# Variants of a minibinder against a Maricaulis acetyltransferase

The target is an acetyltransferase (GNAT) family protein from Maricaulis.

Target sequence: MAPTAIHLRKHIDPAEHYEPCWPQGVRPTRFDPHHHARAARALLNIAYTPGGGDVIAFQDWWPALTADPEYRPDLCFIALDAATGEPAGFAQCWSLGFVKDIAVTARWRGRGLGRALMLQVFATFQARGIYEIDLKVAADNPSGAARFYAGLGMVEPG

Starting binder sequence: SRLREIKEKLQALLESGDLSEEAREEKDRLRSEAREIAEAGGYSEEEKALVLAIIEILDAIYVQEEAEEAAQ

In silico complex, binder last:
């Protein structure tokens, strides 16, 4: 049997403001598949090596991702280290309202970058009239992700 | 298929221009159901076309909602 996953949902209030607070030294950047996709996959693979997500070769991941009808490059969110230009954090969402992947490098953990990324995700879906955003997190996720999502107002749906 | 039913219901909402709270709740319930179907399995070519159509219809409904709010 596959590991147990917890299904979490954010109910977005259309009137609420979701303003990301980006850590100093991080620059949110428009995702450009041509320039960012390989680095995004590399970031995810490193972050997921201890668990919590898939480790996949780019040549397997990218064609499958771009063939999915819910893929949109403007629902991929990347933040760069302003000094080095290297990725600091990445999130990829499905257009019908699902956070598929999110990760932050070890360098930038504990500095609010993950929260900033999630707030950007919420704001983006809110602007598109989508008010229920879902994700799944492994019940035994070693990073304490369930507490992180609870702090963002995500709850198990009824 | 259920995706085709969802597409047809959303198309009817778009064409009616009904922006009542009940219609908006129905739209969002149909969107969420489409997401759940997508989560359950991979897509055939027909299902990909239906999901793309659903996404386009939802985008068009959003444009109607924005236009109605601006007309206030």

All structures here are computer models, and every effect on binding is predicted from them rather than measured.

## E39R

The E39R mutant, altered in the binder's second helix, is predicted to bind far better than the starting design. The start cannot be placed reliably on the target, whereas R39 forms salt bridges with target D68 and E70 and rests against W94 and F98. Reversing the charge probably turns repulsion from this acidic loop into attraction. The mutant becomes the running best.

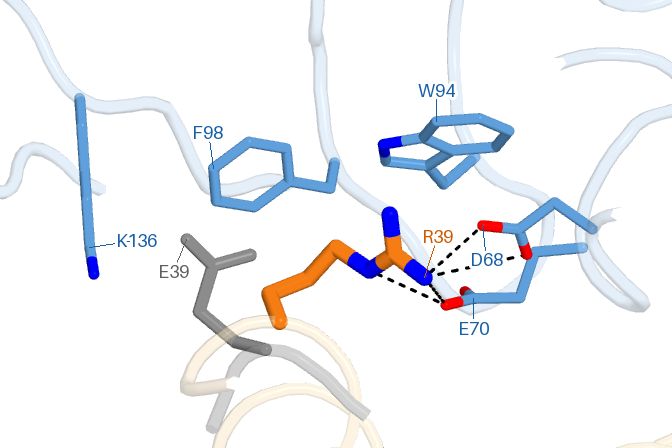
The E39R swap, with the old side chain in gray, the new one in orange, and target D68, E70, W94, F98 and K136 in blue. Here and below, any dashes link polar atoms that lie close in one sampled model; a bond that most other predictions lack is treated as absent in the text.

## Y62H

Adding Y62H, in the third helix, gives a design predicted to bind far better than the running best. Tyrosine lies against target R128 and hydrogen-bonds to the backbone of A127. Histidine keeps these contacts and also bonds to the R128 backbone, suggesting that its smaller ring fits more comfortably at the end of this target helix. The swap is carried forward with E39R.

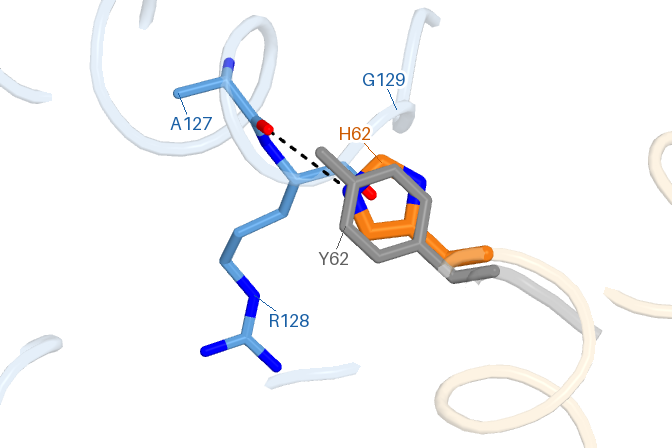
Y62H beside target A127, R128 and G129.

## R39Y

With R39Y, the binder is predicted to bind far worse, and the running best stays E39R/Y62H. The mutant has no dependable placement, so its contacts cannot be read. Tyrosine could in principle meet target W94 and F98, but it lacks the charge that pairs arginine with D68 and E70, a likely cause of the loss.

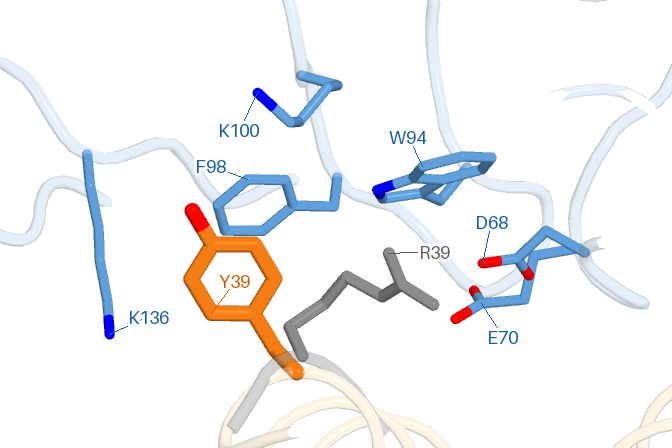
R39Y with target residues including D68, E70, W94 and F98.

## I55T

Predicted binding is about the same after I55T in the third helix. Isoleucine sits against target E70 and L96, while threonine keeps the L96 contact and hydrogen-bonds to R72. The new polar interaction may make up for the smaller nonpolar surface. The running best retains I55.

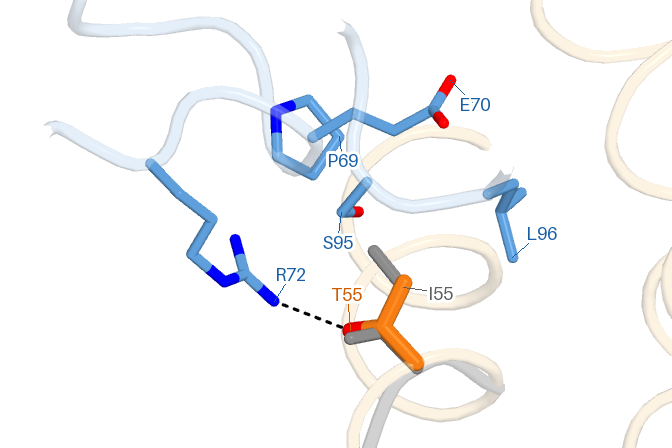
I55T among target P69, E70, R72, S95 and L96.

## S32Y

The second-helix swap S32Y yields a mutant predicted to bind far worse, and it is set aside. Serine hydrogen-bonds to target E132, whereas tyrosine bonds to and leans on target R9. Nearby, binder R35 loses its salt bridge to E132 and its bonds to the L96 and E132 backbones. The bulky ring seems to disturb this network more than new target contacts from binder R31 and R35 can repair.

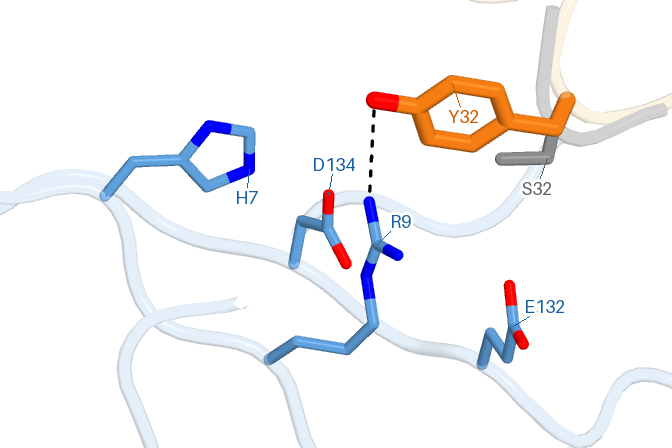
S32Y near target H7, R9, E132 and D134.

## H62L

The H62L mutant is predicted to bind worse than the running best. Leucine still touches target R128, but its side chain cannot form histidine's hydrogen bonds to the A127 and R128 backbones. Binder R35 also loses its bond to the target L96 backbone. A branched aliphatic group may suit this site less well than a flat ring, and H62 stays.

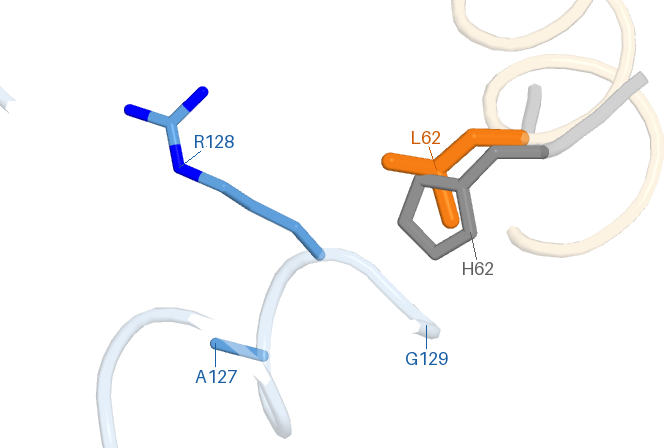
H62L alongside target A127, R128 and G129.

## H62V

Valine at the same position, H62V, gives a binder predicted to bind far worse. The backbone hydrogen bonds disappear, and the side chain only grazes target R128, although binder R35 gains contact with target F98. Valine is probably too short to preserve even the packing that leucine offers. The swap is not kept.

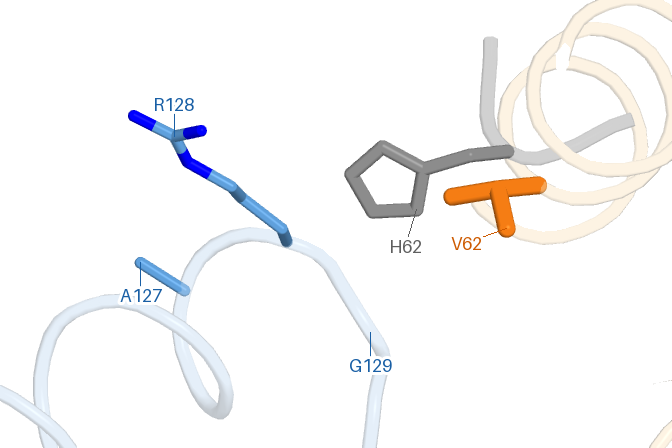
H62V and the target segment A127, R128 and G129.

## K48I

Carrying K48I in its third helix, the design is predicted to bind far worse, so K48 remains. Lysine and isoleucine both lie against target P69, leaving the result unexplained locally. Elsewhere, binder R35 loses its salt bridge to target E132, and binder H62 its bond to the target R128 backbone. The swap may shift how the whole binder sits.

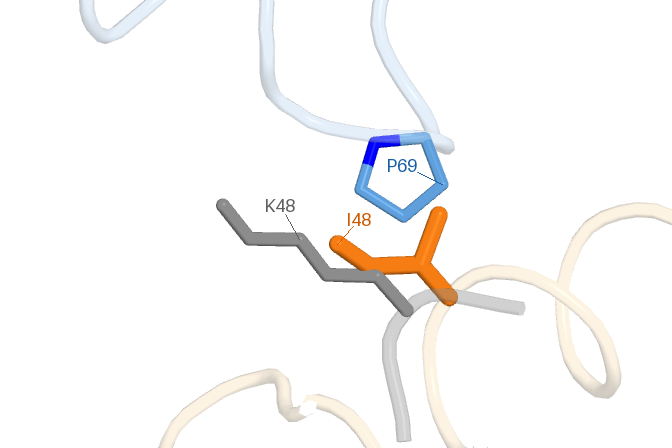
K48I next to target P69.

## R39S

The R39S mutant is predicted to bind far worse and is dropped. Serine makes none of arginine's contacts with target D68, E70, W94 and F98, and merely brushes K136. The neighbours rearrange: binder R35 pairs with target E70 and binder R31 with target E132, while binder S32 loses its bond to E132. These new pairings apparently cannot replace a long, charged side chain at position 39.

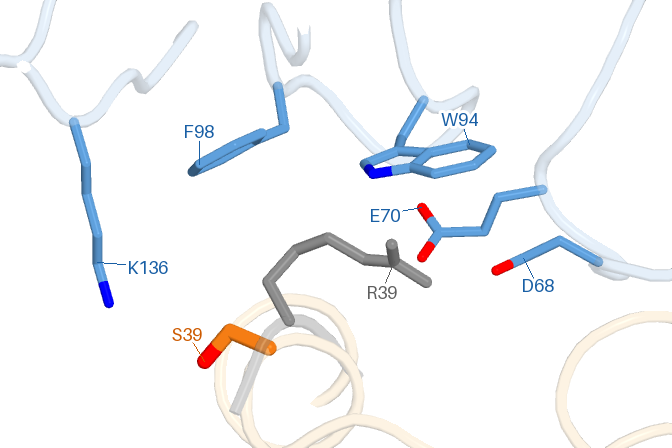
R39S with target D68, E70, W94, F98 and K136.

## R31Y

After R31Y in the second helix, the design is predicted to bind far worse. In the running best, R31 lies along target L96 and I130, but the mutant's position on the target is too uncertain to compare. A flexible arginine may follow this nonpolar surface where a rigid ring cannot, though no contacts confirm it. R31 is retained.

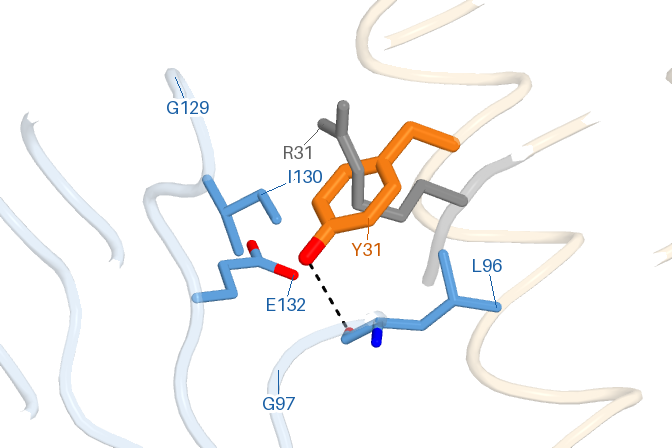
R31Y near target L96, G97, G129, I130 and E132.

## R39K

Lysine in place of arginine, R39K, produces a mutant predicted to bind far worse. It preserves the salt bridges to target D68 and E70 and the contact with W94, but no longer meets F98. Binder R35 also loses its salt bridge to target E132, though it and R31 gain bonds to the target backbone. Positive charge alone thus seems insufficient, and arginine's broad, flat guanidinium group may be needed to engage the acidic and aromatic residues together. The running best keeps R39.

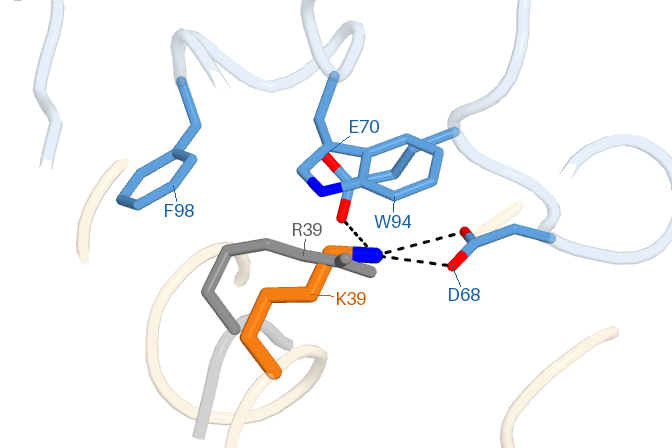
R39K beside target D68, E70, W94 and F98.

## A38I

The A38I swap, in the second helix, leaves predicted binding essentially unchanged. Alanine and isoleucine alike make only glancing contact with target E70 and L96, so the added bulk appears to go unused. Binder I55 gains contact with target P69, and binder H62 loses its bond to the target A127 backbone. The swap is not carried forward.

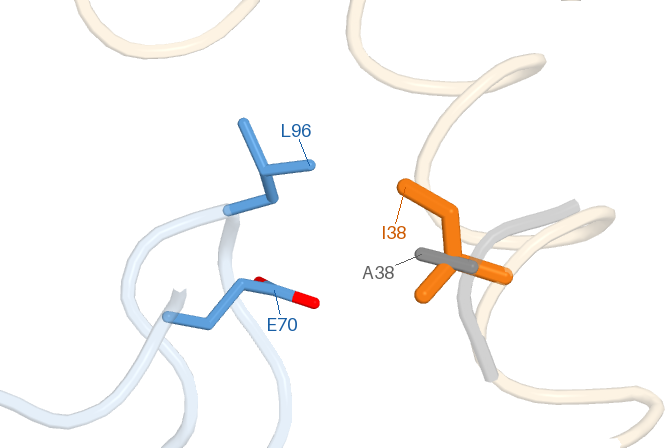
A38I with target E70 and L96.

## R35Y

With R35Y in the second helix, the mutant is predicted to bind far worse. Although close to the like charge of target R9, arginine forms salt bridges with E132 and D134, bonds to the L96 and E132 backbones, and lies against L96, G97 and D134. The mutant docks differently, its tyrosine touching target I56 and D60 and hydrogen-bonding to D60 and the A57 backbone. This suggests that R35, which is retained, anchors the binder at its site.

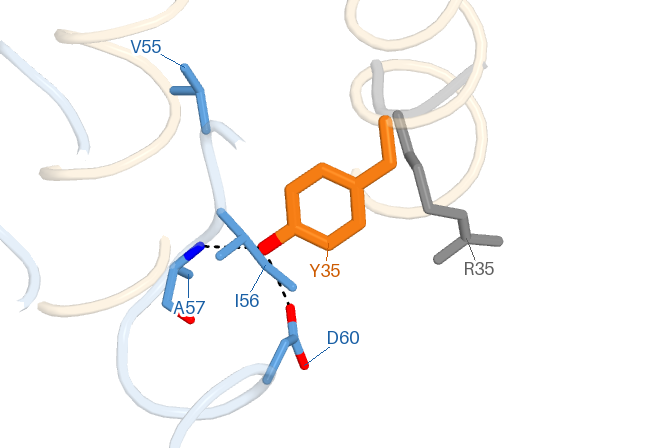
R35Y, with the old binder laid onto the new pose, near target V55, I56, A57 and D60.

## R39W

Tryptophan at position 39, R39W, gives a design predicted to bind far worse, and the running best stands. The ring settles against target H7 and K136 in place of arginine's partners D68, E70, W94 and F98. Binder R35 gains contact with target F98 but loses G97 and its bonds to the L96 and E132 backbones. As with tyrosine, aromatic bulk appears to be no substitute for arginine.

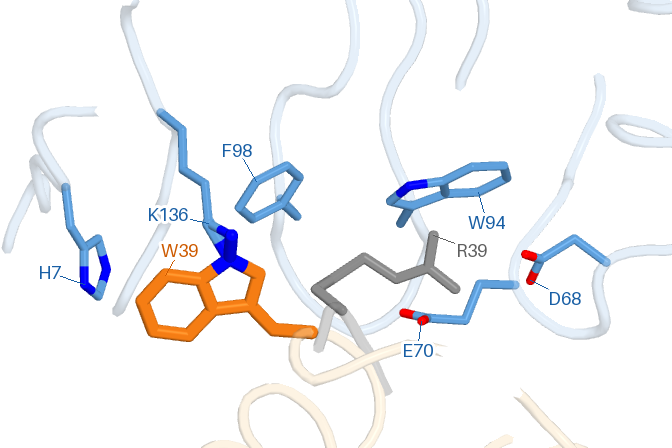
R39W among target H7, D68, E70, W94, F98 and K136.

## L52K

The L52K mutant, altered in the third helix, is predicted to bind better. The contacts do not explain why: both side chains only skim target P69, and binder H62 loses its bond to the target A127 backbone. Longer-range attraction between lysine and target D68 and E70 is one possibility. The swap joins E39R/Y62H in the running best.

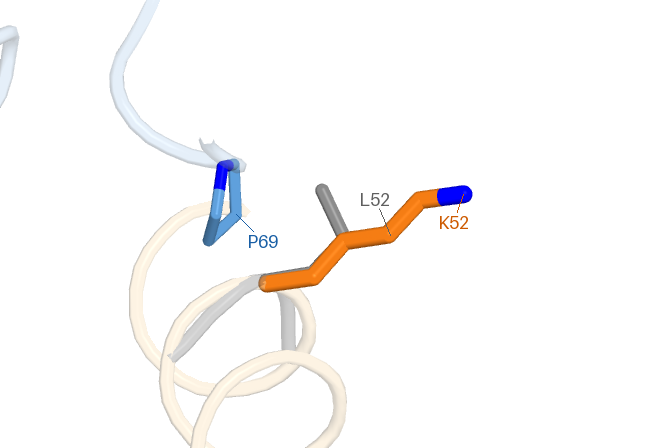
L52K next to target P69.

## H62F

On this background, the H62F mutant is predicted to bind about as well as the running best. Phenylalanine gives up histidine's bond to the target R128 backbone but lies against G129 as well as R128. A flat ring can apparently compensate for the hydrogen bond through packing. Tyrosine's poorer showing may reflect its extra hydroxyl, although that comparison lacks L52K. H62 is kept.

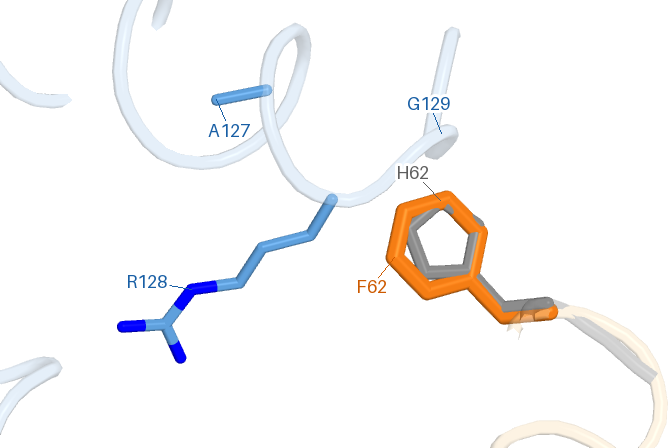
H62F beside target A127, R128 and G129.

## The final design and what the target favors

The best design overall is E39R/L52K/Y62H. It has a confidently modelled interface and is predicted to bind far better than the start.

Final binder sequence: SRLREIKEKLQALLESGDLSEEAREEKDRLRSEAREIARAGGYSEEEKALVKAIIEILDAIHVQEEAEEAAQ

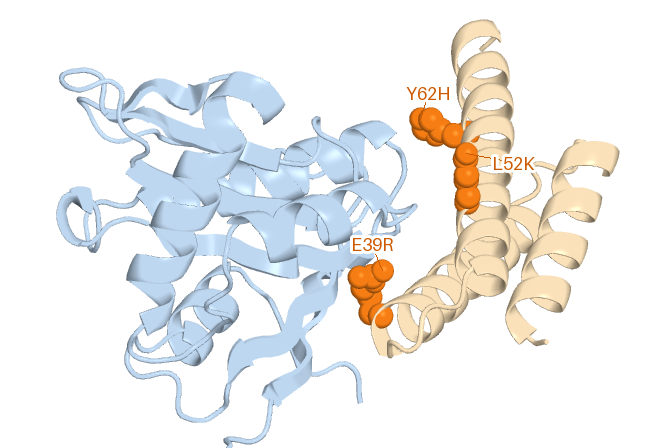
The whole final complex, with the target in pale blue, the binder in pale orange, and side chains that differ from the start as orange spheres.

The predictions favor a binder anchored by arginines on its second helix. R39 spans target D68 and E70 and the aromatic W94 and F98, while R35 engages target E132, D134 and the nearby backbone. Around them, the models prefer a small hydrogen-bonding serine at 32, facing target E132, and arginine at 31, against target I130. Binder E36 pairs with target R9, and binder Y43 and V51 touch target P69, but these positions are untested.

On the third helix, the predictions favor lysines at 48 and 52, near target P69, and a compact flat ring, histidine or phenylalanine, at 62 against target R128. Position 55 accepts isoleucine or threonine, and 38 alanine or isoleucine. For predicted binding, the choices to avoid are glutamate, serine, tyrosine, tryptophan or even lysine at 39; tyrosine at 31, 32 or 35; isoleucine at 48; and valine, tyrosine or, less severely, leucine at 62.